Substitutions in a minibinder against a Verrucomicrobiota cyclase/dehydrase

The target was a cyclase/dehydrase from Verrucomicrobiota, possibly a single domain of the full protein. The site was a largely hydrophobic surface formed by a helical stretch, the loops around it and parts of nearby strands.

Target sequence: MPVHTLHRTQIVPASLEACWSFFSDPRNLERITPPSLDFDVRSEVPAKIYPGLMISYRVRPLFHIPVSWLTEITHVEEPHRFVDEQRVGPYAIWHHEHFFTALDGCRTEIRDLVHYALPFGWLGELAHAPLVAPQLERIFAFRHQAVAEIFG

Starting binder sequence: QNLLDLSIEELLKIKKEGEKDFYERVEKYADDGDDDDGDDVIANLIQIFLIYSFVFYLIVMKKLEEEKKKQ

The predicted pose of the binder on its target:
């Protein structure tokens, strides 16, 4: 089963504390997700993540077809790193690390590292290049722009 | 490895193996029909499998058209 890697970095003109406060509040995830996904949180979420937190939501990634997603926050190392991992969803593996590094008092480097794998063996892999990889590129391009607008 | 370079026969074998995996997963969760999380899992399986089957169809159609142009 091939495991793919997606790695993105972004520098924002905001303090480490401001970045952590924004990204560690699950209610902000909708603001950096493309509206076309119709991101809909289905569980009660706290204002601050903690290890073991479960977040349930629904997205419509293609043809407005709903997909249920259950995420566990597995690690929280405030204010530098947290990890979310799919428990139910469209991937065989989805492991997303979020890193925050102060560059100076005014700027923070945000880094996303995702390891993911597709279901259904090689049938799923046939869909990676023409569908899944471009979809993820669009999602993270939107995220990059939204984050730049929020902090910039 | 570029999966798009596979023959039609090899692609059909991949599709059949993916179908077997899909049916085995659906059968596993169908035995737990009272579980709300199981219903979400089955719905996700159906929807993702249909999407990937559609992509498979498009790949095969493109490959058949390319082979037609070579003749």
């Amino acid at each position: 089963m091939p495991v793919h890697t997606l790695h993105r970095t972004q520098i924002v003109p905001a303090s480490l504390e401001a970045c952590w406060s924004f990204f560690s509040d699950p209610r902000n995830l909708e603001r950096i997700t493309p509206p076309s996904l119709d991101f809909d949180v289905r569980s009660e979420v706290p204002a601050k993540i903690y290890p073991g937190l479960m977040i349930s939501y629904r997205v419509r990634p293609l043809f407005h077809i709903p997909v249920s997603w259950l995420t566990e926050i597995t690690h929280v190392e405030e204010p530098h790193r947290f990890v979310d991992e799919q428990r139910v969803g469209p991937y065989a593996i989805w492991h997303h690390e979020h890193f925050f590094t102060a560059l100076d008092g005014c700027r923070t480097e945000i880094r996303d590292l995702v390891h993911y794998a597709l279901p259904f063996g090689w049938l799923g892999e046939l869909a990676h290049a023409p569908l899944v990889a471009p979809q993820l590129e669009r999602i993270f391009a939107f995220r990059h722009q939204a984050v730049a607008e929020i902090f910039g | 490895q570029n999966l798009l370079d596979l023959s039609i026969e090899e692609l059909l074998k991949i599709k059949k193996e993916g179908e077997k995996d899909f049916y085995e997963r659906v059968e596993k969760y169908a035995d737990d029909g009272d579980d709300d999380d199981g219903d979400d899992v089955i719905a996700n399986l159906i929807q993702i499998f249909l999407i990937y089957s559609f992509v498979f169809y498009l790949i095969v159609m493109k490959k058949l058209e390319e082979e037609k142009k070579k003749q």

The 71-residue binder met the site mainly with two helices. Each candidate was made from the best design so far, called the baseline, and compared with it. All structures were predicted, and every binding outcome was inferred from them rather than measured.

The first candidate changed Phe22 to Arg in the binder's first helix and Ile48 to Phe in its second. Both original residues touched target Phe120, and Ile48 also met target Pro90. It ranked far lower, and no reliable bound arrangement emerged. A charge beside the aromatic ring or crowding by the larger residue at position 48 could have been responsible.

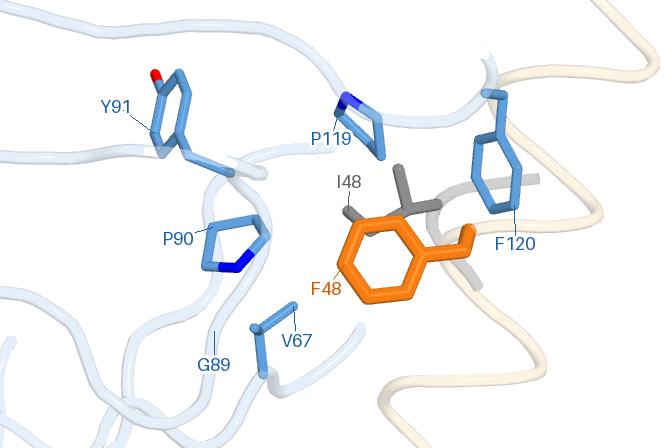
Binder Ile48 to Phe near target Pro90 and Phe120, with the old side chain in gray, the new one in orange and target residues in blue. Here and below, any dashes link polar atoms that lie close in one sampled model; the description keeps to bonds found in a majority of the models.

Next, binder Leu11 to Arg was paired with Phe49 to Val. Leu11, in the first helix, rested on target Leu126, and Phe49, in the second, lay against target Phe120 and Leu123. This pair ranked far lower, leaving the binder's placement uncertain. Both substitutions plausibly weakened hydrophobic packing, one by adding charge and the other by removing bulk.

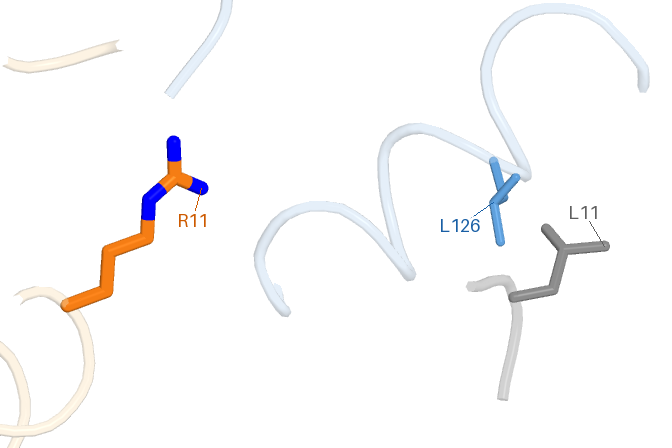
Binder Leu11 to Arg beside target Leu126, overlaid on the baseline pose.

Another candidate combined binder Leu11 to Tyr, at the contact with target Leu126, and Phe54 to Ile, at a second-helix position with no persistent target contact. Its rank was far lower, and it could not be placed with confidence. Tyrosine may have been too large or polar for the space leucine filled, although an effect of Ile54 on the binder's own fold was also possible.

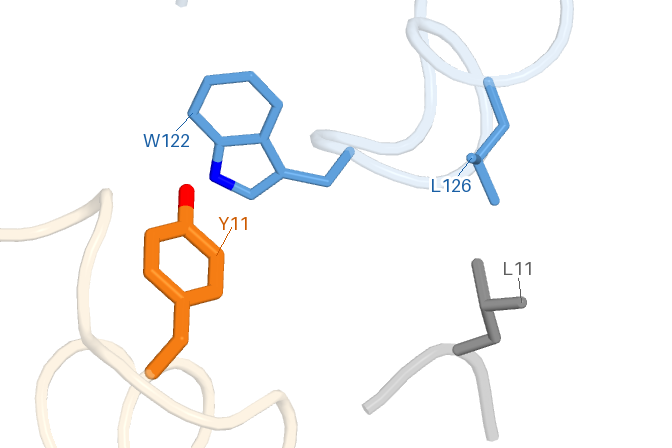
Binder Leu11 to Tyr near target Trp122 and Leu126, overlaid on the baseline pose.

Binder Lys15 to Leu was tried with Asn44 to Thr. Lys15, in the first helix, touched target Leu123, while Asn44, in the second, lay against target Val67 and Ser68 and hydrogen-bonded to the Ser68 backbone. The candidate ranked far lower and gave no dependable complex. The shorter threonine may have failed to reach that backbone, but its effect was not separated from that of Leu15.

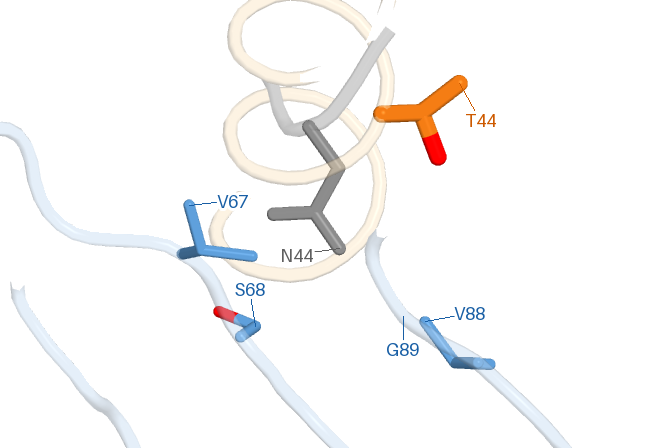
Binder Asn44 to Thr near target Val67 and Ser68, overlaid on the baseline pose.

The next substitutions were Asp21 to Glu in the first helix and Ile51 to Val in the second. Asp21 had touched target Phe120, and Ile51 target Leu62. The candidate ranked higher and became the baseline. Glu21 kept the Phe120 contact and added hydrogen bonds to the backbone of target Phe120 and Gly121. Val51 met target Leu62, Phe63 and Ile65, and binder Phe54 gained a contact with Phe63. The extra methylene of glutamate probably brought its carboxylate within reach of the loop backbone, while the smaller valine may have let the other loop settle closer. Either or both could explain the gain.

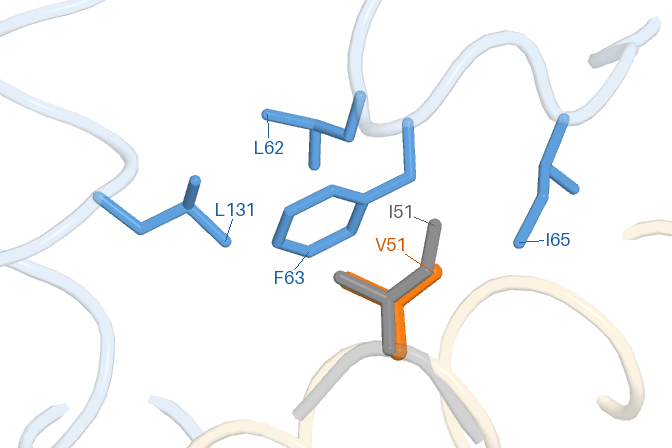
Binder Ile51 to Val among target Leu62, Phe63, Ile65 and Leu131.

On this baseline, binder Leu11 to Tyr was combined with Val51 to Ile. Leu11 touched target Leu126, and Val51 touched target Leu62, Phe63 and Ile65. The result ranked far lower, with no trustworthy pose. Because the starting design had accommodated Ile51, and both candidates containing Tyr11 had fared badly, the tyrosine was the likelier cause.

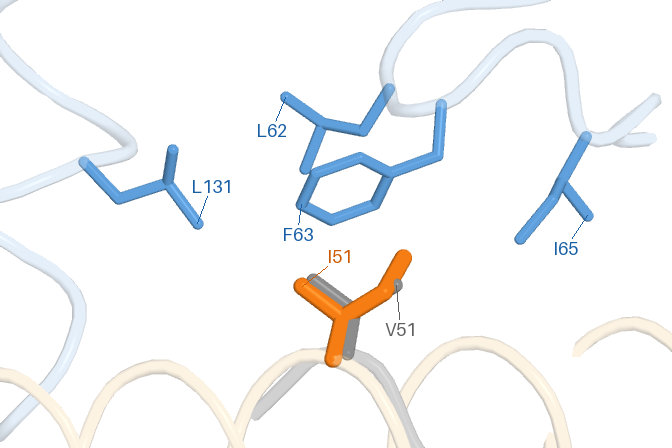
Binder Val51 to Ile with target Leu62, Phe63, Ile65 and Leu131.

Binder Leu3 to Tyr came with Gln47 to Asn. Leu3, in the N-terminal loop, contacted target Trp122, Glu125 and Leu126, and Gln47, in the second helix, contacted target Ile65. The rank was about the same, so the baseline stayed. Tyr3 made no lasting contact, while Asn47 touched Ile65 and hydrogen-bonded to the backbone of target Pro66. Either the Leu3 contacts mattered little or the hydrogen bond offset their loss.

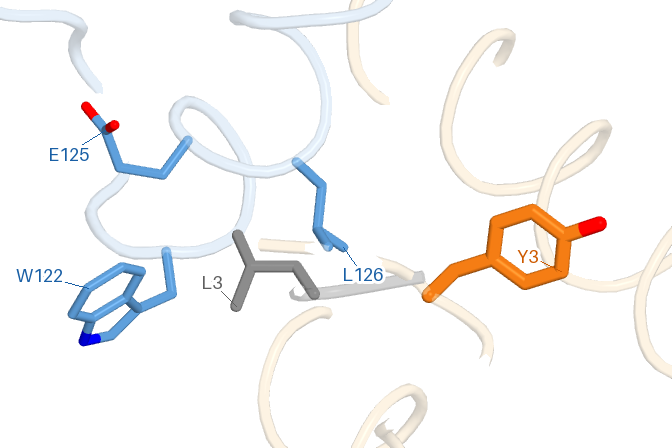
Binder Leu3 to Tyr with target Trp122, Glu125 and Leu126.

The following candidate changed binder Lys15 to Tyr and Gln47 to Val, residues that touched target Leu123 and Ile65, respectively. It ranked higher, and both substitutions joined Glu21 and Val51 in the baseline. The new side chains kept the same partners, while binder Val51 and Phe54 lost contact with target Phe63. The contacts alone therefore did not explain the gain. An aromatic ring and a small nonpolar side chain may have suited these aliphatic partners better, but neither was tested alone.

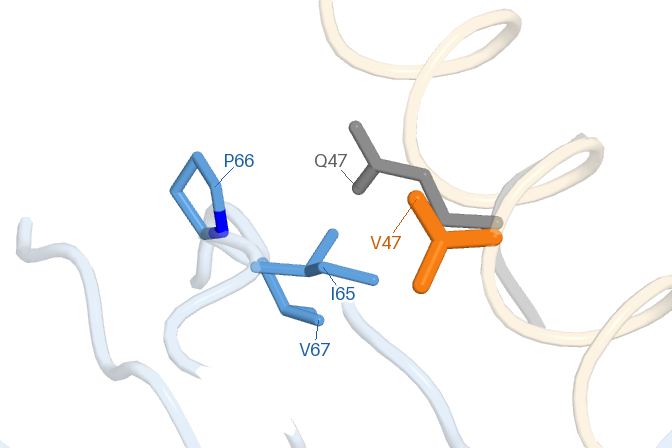
Binder Gln47 to Val beside target Ile65, Pro66 and Val67.

Binder Ile14 to Val was then paired with Leu45 to His. Ile14, in the first helix, sat against target Trp122 and Leu123, and Leu45, in the second, against target Phe120. The pair ranked lower and was dropped. Both positions kept their partners, and Val14 also reached target Leu126, so lost contacts did not account for the decline. A smaller residue at 14 or a more polar one at 45 may have buried the hydrophobic surface less well.

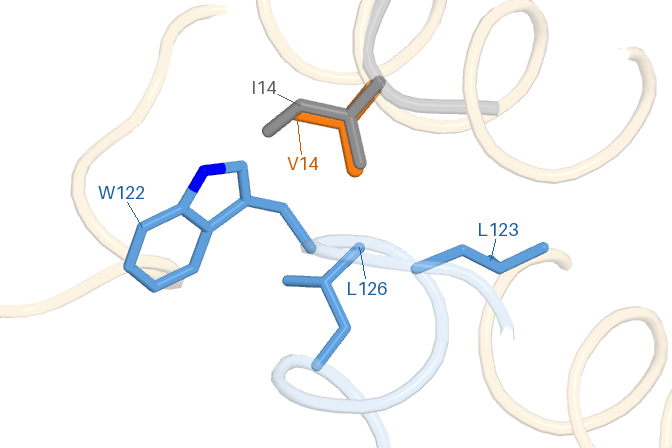
Binder Ile14 to Val near target Trp122, Leu123 and Leu126.

A further candidate carried binder Asp32 to Leu and Val47 to Thr. Asp32, in the first helix, had no regular target contact, whereas Val47 touched target Ile65. The ranking hardly moved, and neither was kept. Leu32 stayed out of the interface, and Thr47 still met Ile65. Threonine resembles valine in shape, which suggested that this contact did not require a wholly nonpolar side chain.

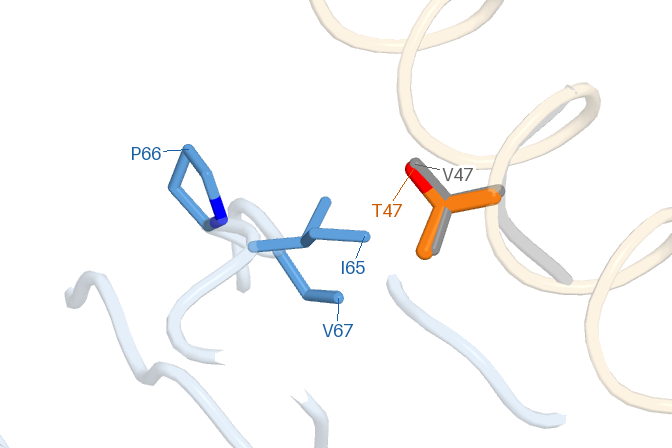
Binder Val47 to Thr beside target Ile65, Pro66 and Val67.

Ser7 to Pro, in a binder loop, was tested with Asp40 to Glu, in the second helix. Ser7 made no sustained target contact, and Asp40 touched target Ser68. This candidate ranked about level with the baseline, which was retained. Pro7 gained no partner and Glu40 still touched Ser68, so the longer acid appeared to add nothing.

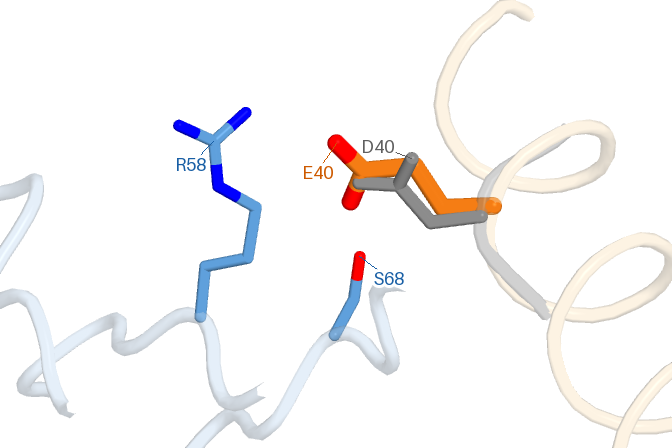
Binder Asp40 to Glu near target Arg58 and Ser68.

Binder Asp40 to Glu, at the contact with target Ser68, was next combined with Gly38 to Asn, at a second-helix position outside the interface. The rank was essentially unchanged, and the baseline stood. Glu40 kept its contact and Asn38 found none, consistent with a tolerant edge of the site.

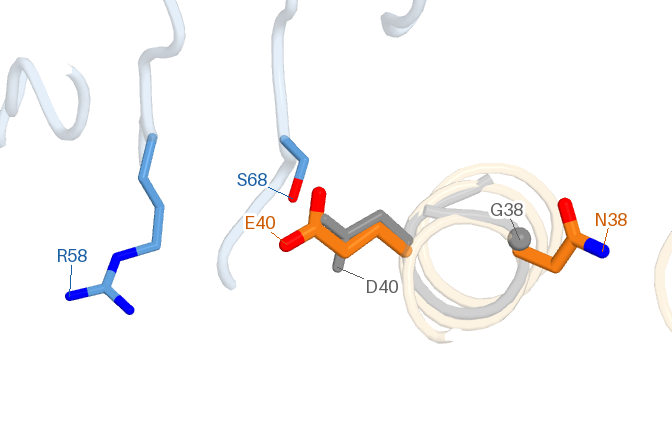
Binder Asp40 to Glu and Gly38 to Asn with target Arg58 and Ser68.

Lys28 to Tyr in the binder's first helix accompanied Asp36 to Glu in its second. Neither original residue consistently touched the target. The candidate ranked about the same and was not adopted. The replacements also made no stable contact, which probably explained their lack of effect.

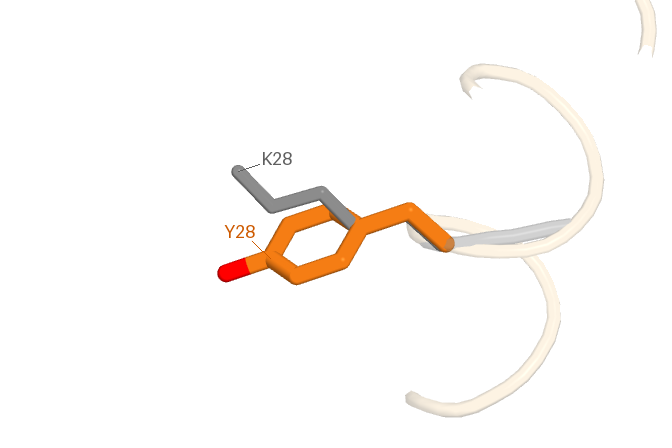
Binder Lys28 to Tyr, with no target residue near enough to be drawn.

Another pairing joined binder Asp35 to Gly with Asp40 to Glu. Asp35 lay in a loop without a regular target partner, and Asp40 met target Ser68. It ranked on a par with the baseline and did not replace it. Gly35 remained outside the interface and Glu40 stayed on Ser68, again suggesting that either acid served at position 40.

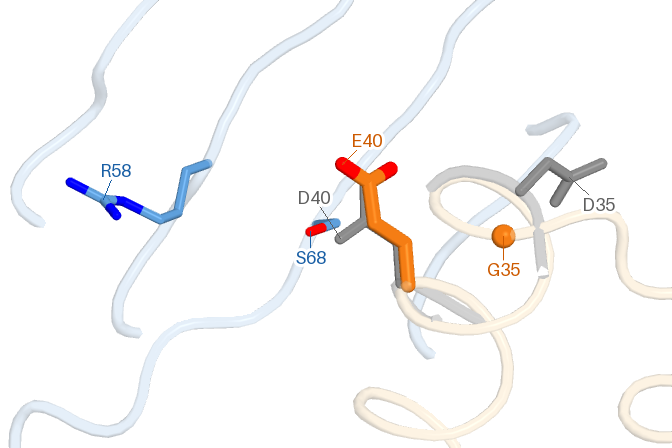
Binder Asp40 to Glu and Asp35 to Gly with target Arg58 and Ser68.

Binder Arg25 to Leu was combined with Asn44 to Arg. Arg25, in the first helix, had no persistent target contact, while Asn44 touched target Ser68 and hydrogen-bonded to its backbone. The candidate ranked far lower and had no well-defined position on the target. The long, charged arginine probably could not reproduce the close fit of the small amide. Together with the Thr44 result, this pointed to a preference for asparagine, though both tests included a second substitution.

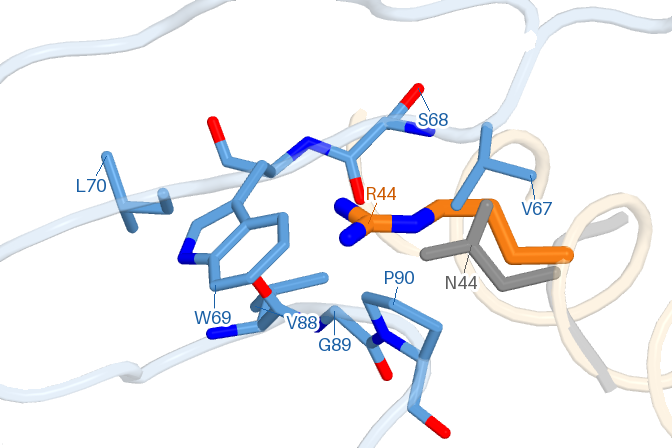
Binder Asn44 to Arg near target Val67, Ser68 and Val88, overlaid on the baseline pose.

Binder Leu3 to Phe was tried with Phe56 to Tyr. Leu3 touched target Trp122, Glu125 and Leu126, and Phe56, in the second helix, lay against target Leu123 and Leu126. The pair ranked far lower, and its bound geometry was unreliable. Since tyrosine had been tolerated at position 3, the likelier cause was the Tyr56 hydroxyl, which may have been buried among leucines without a hydrogen-bond partner.

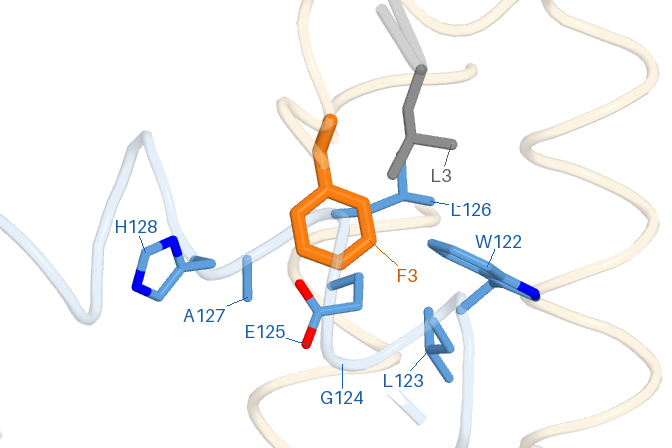
Binder Leu3 to Phe near target Trp122, Glu125 and Leu126, overlaid on the baseline pose.

The best design overall carried Lys15 to Tyr, Asp21 to Glu, Gln47 to Val and Ile51 to Val. It ranked higher than the starting design, and its interface was predicted with confidence.

Final binder sequence: QNLLDLSIEELLKIYKEGEKEFYERVEKYADDGDDDDGDDVIANLIVIFLVYSFVFYLIVMKKLEEEKKKQ

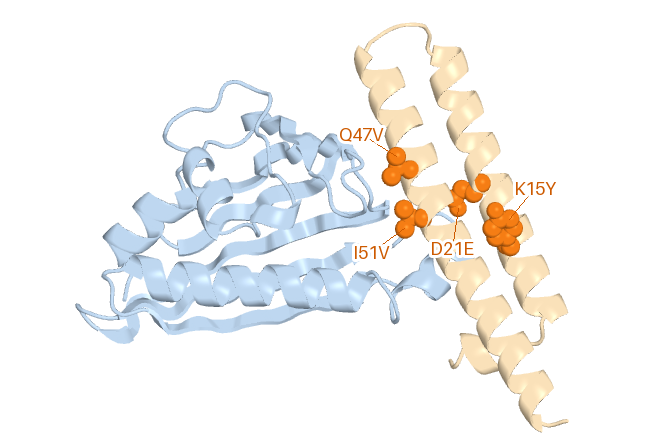
The final complex, with the target in pale blue, the binder in pale orange and the side chains that differ from the start as orange spheres.

The predictions favored closely fitted hydrophobic side chains over target Phe120, Leu123 and Leu126. Binder Phe22, Leu45, Ile48, Phe49 and Tyr52 surrounded Phe120, while binder Leu11, Ile14, Tyr15, Val55, Phe56 and Ile59 covered the helical stretch. Of these, Tyr52, Val55 and Ile59 were never varied. The favored design also had polar side chains able to reach the target backbone, Glu21 at Phe120 and Gly121 and Asn44 at Ser68. Small branched residues at binder positions 47 and 51 faced target Ile65 and Leu62, with threonine serving about as well as valine at 47.

The predictions disfavored candidates that put charge, polarity or extra bulk into the hydrophobic patch, notably at binder positions 11, 22, 45, 48 and 56, as well as those that shrank Ile14 or Phe49 or replaced Asn44. Changes at position 40 and at most tested positions outside the interface made little difference. Because substitutions were always made in pairs, these preferences at individual positions remained inferences.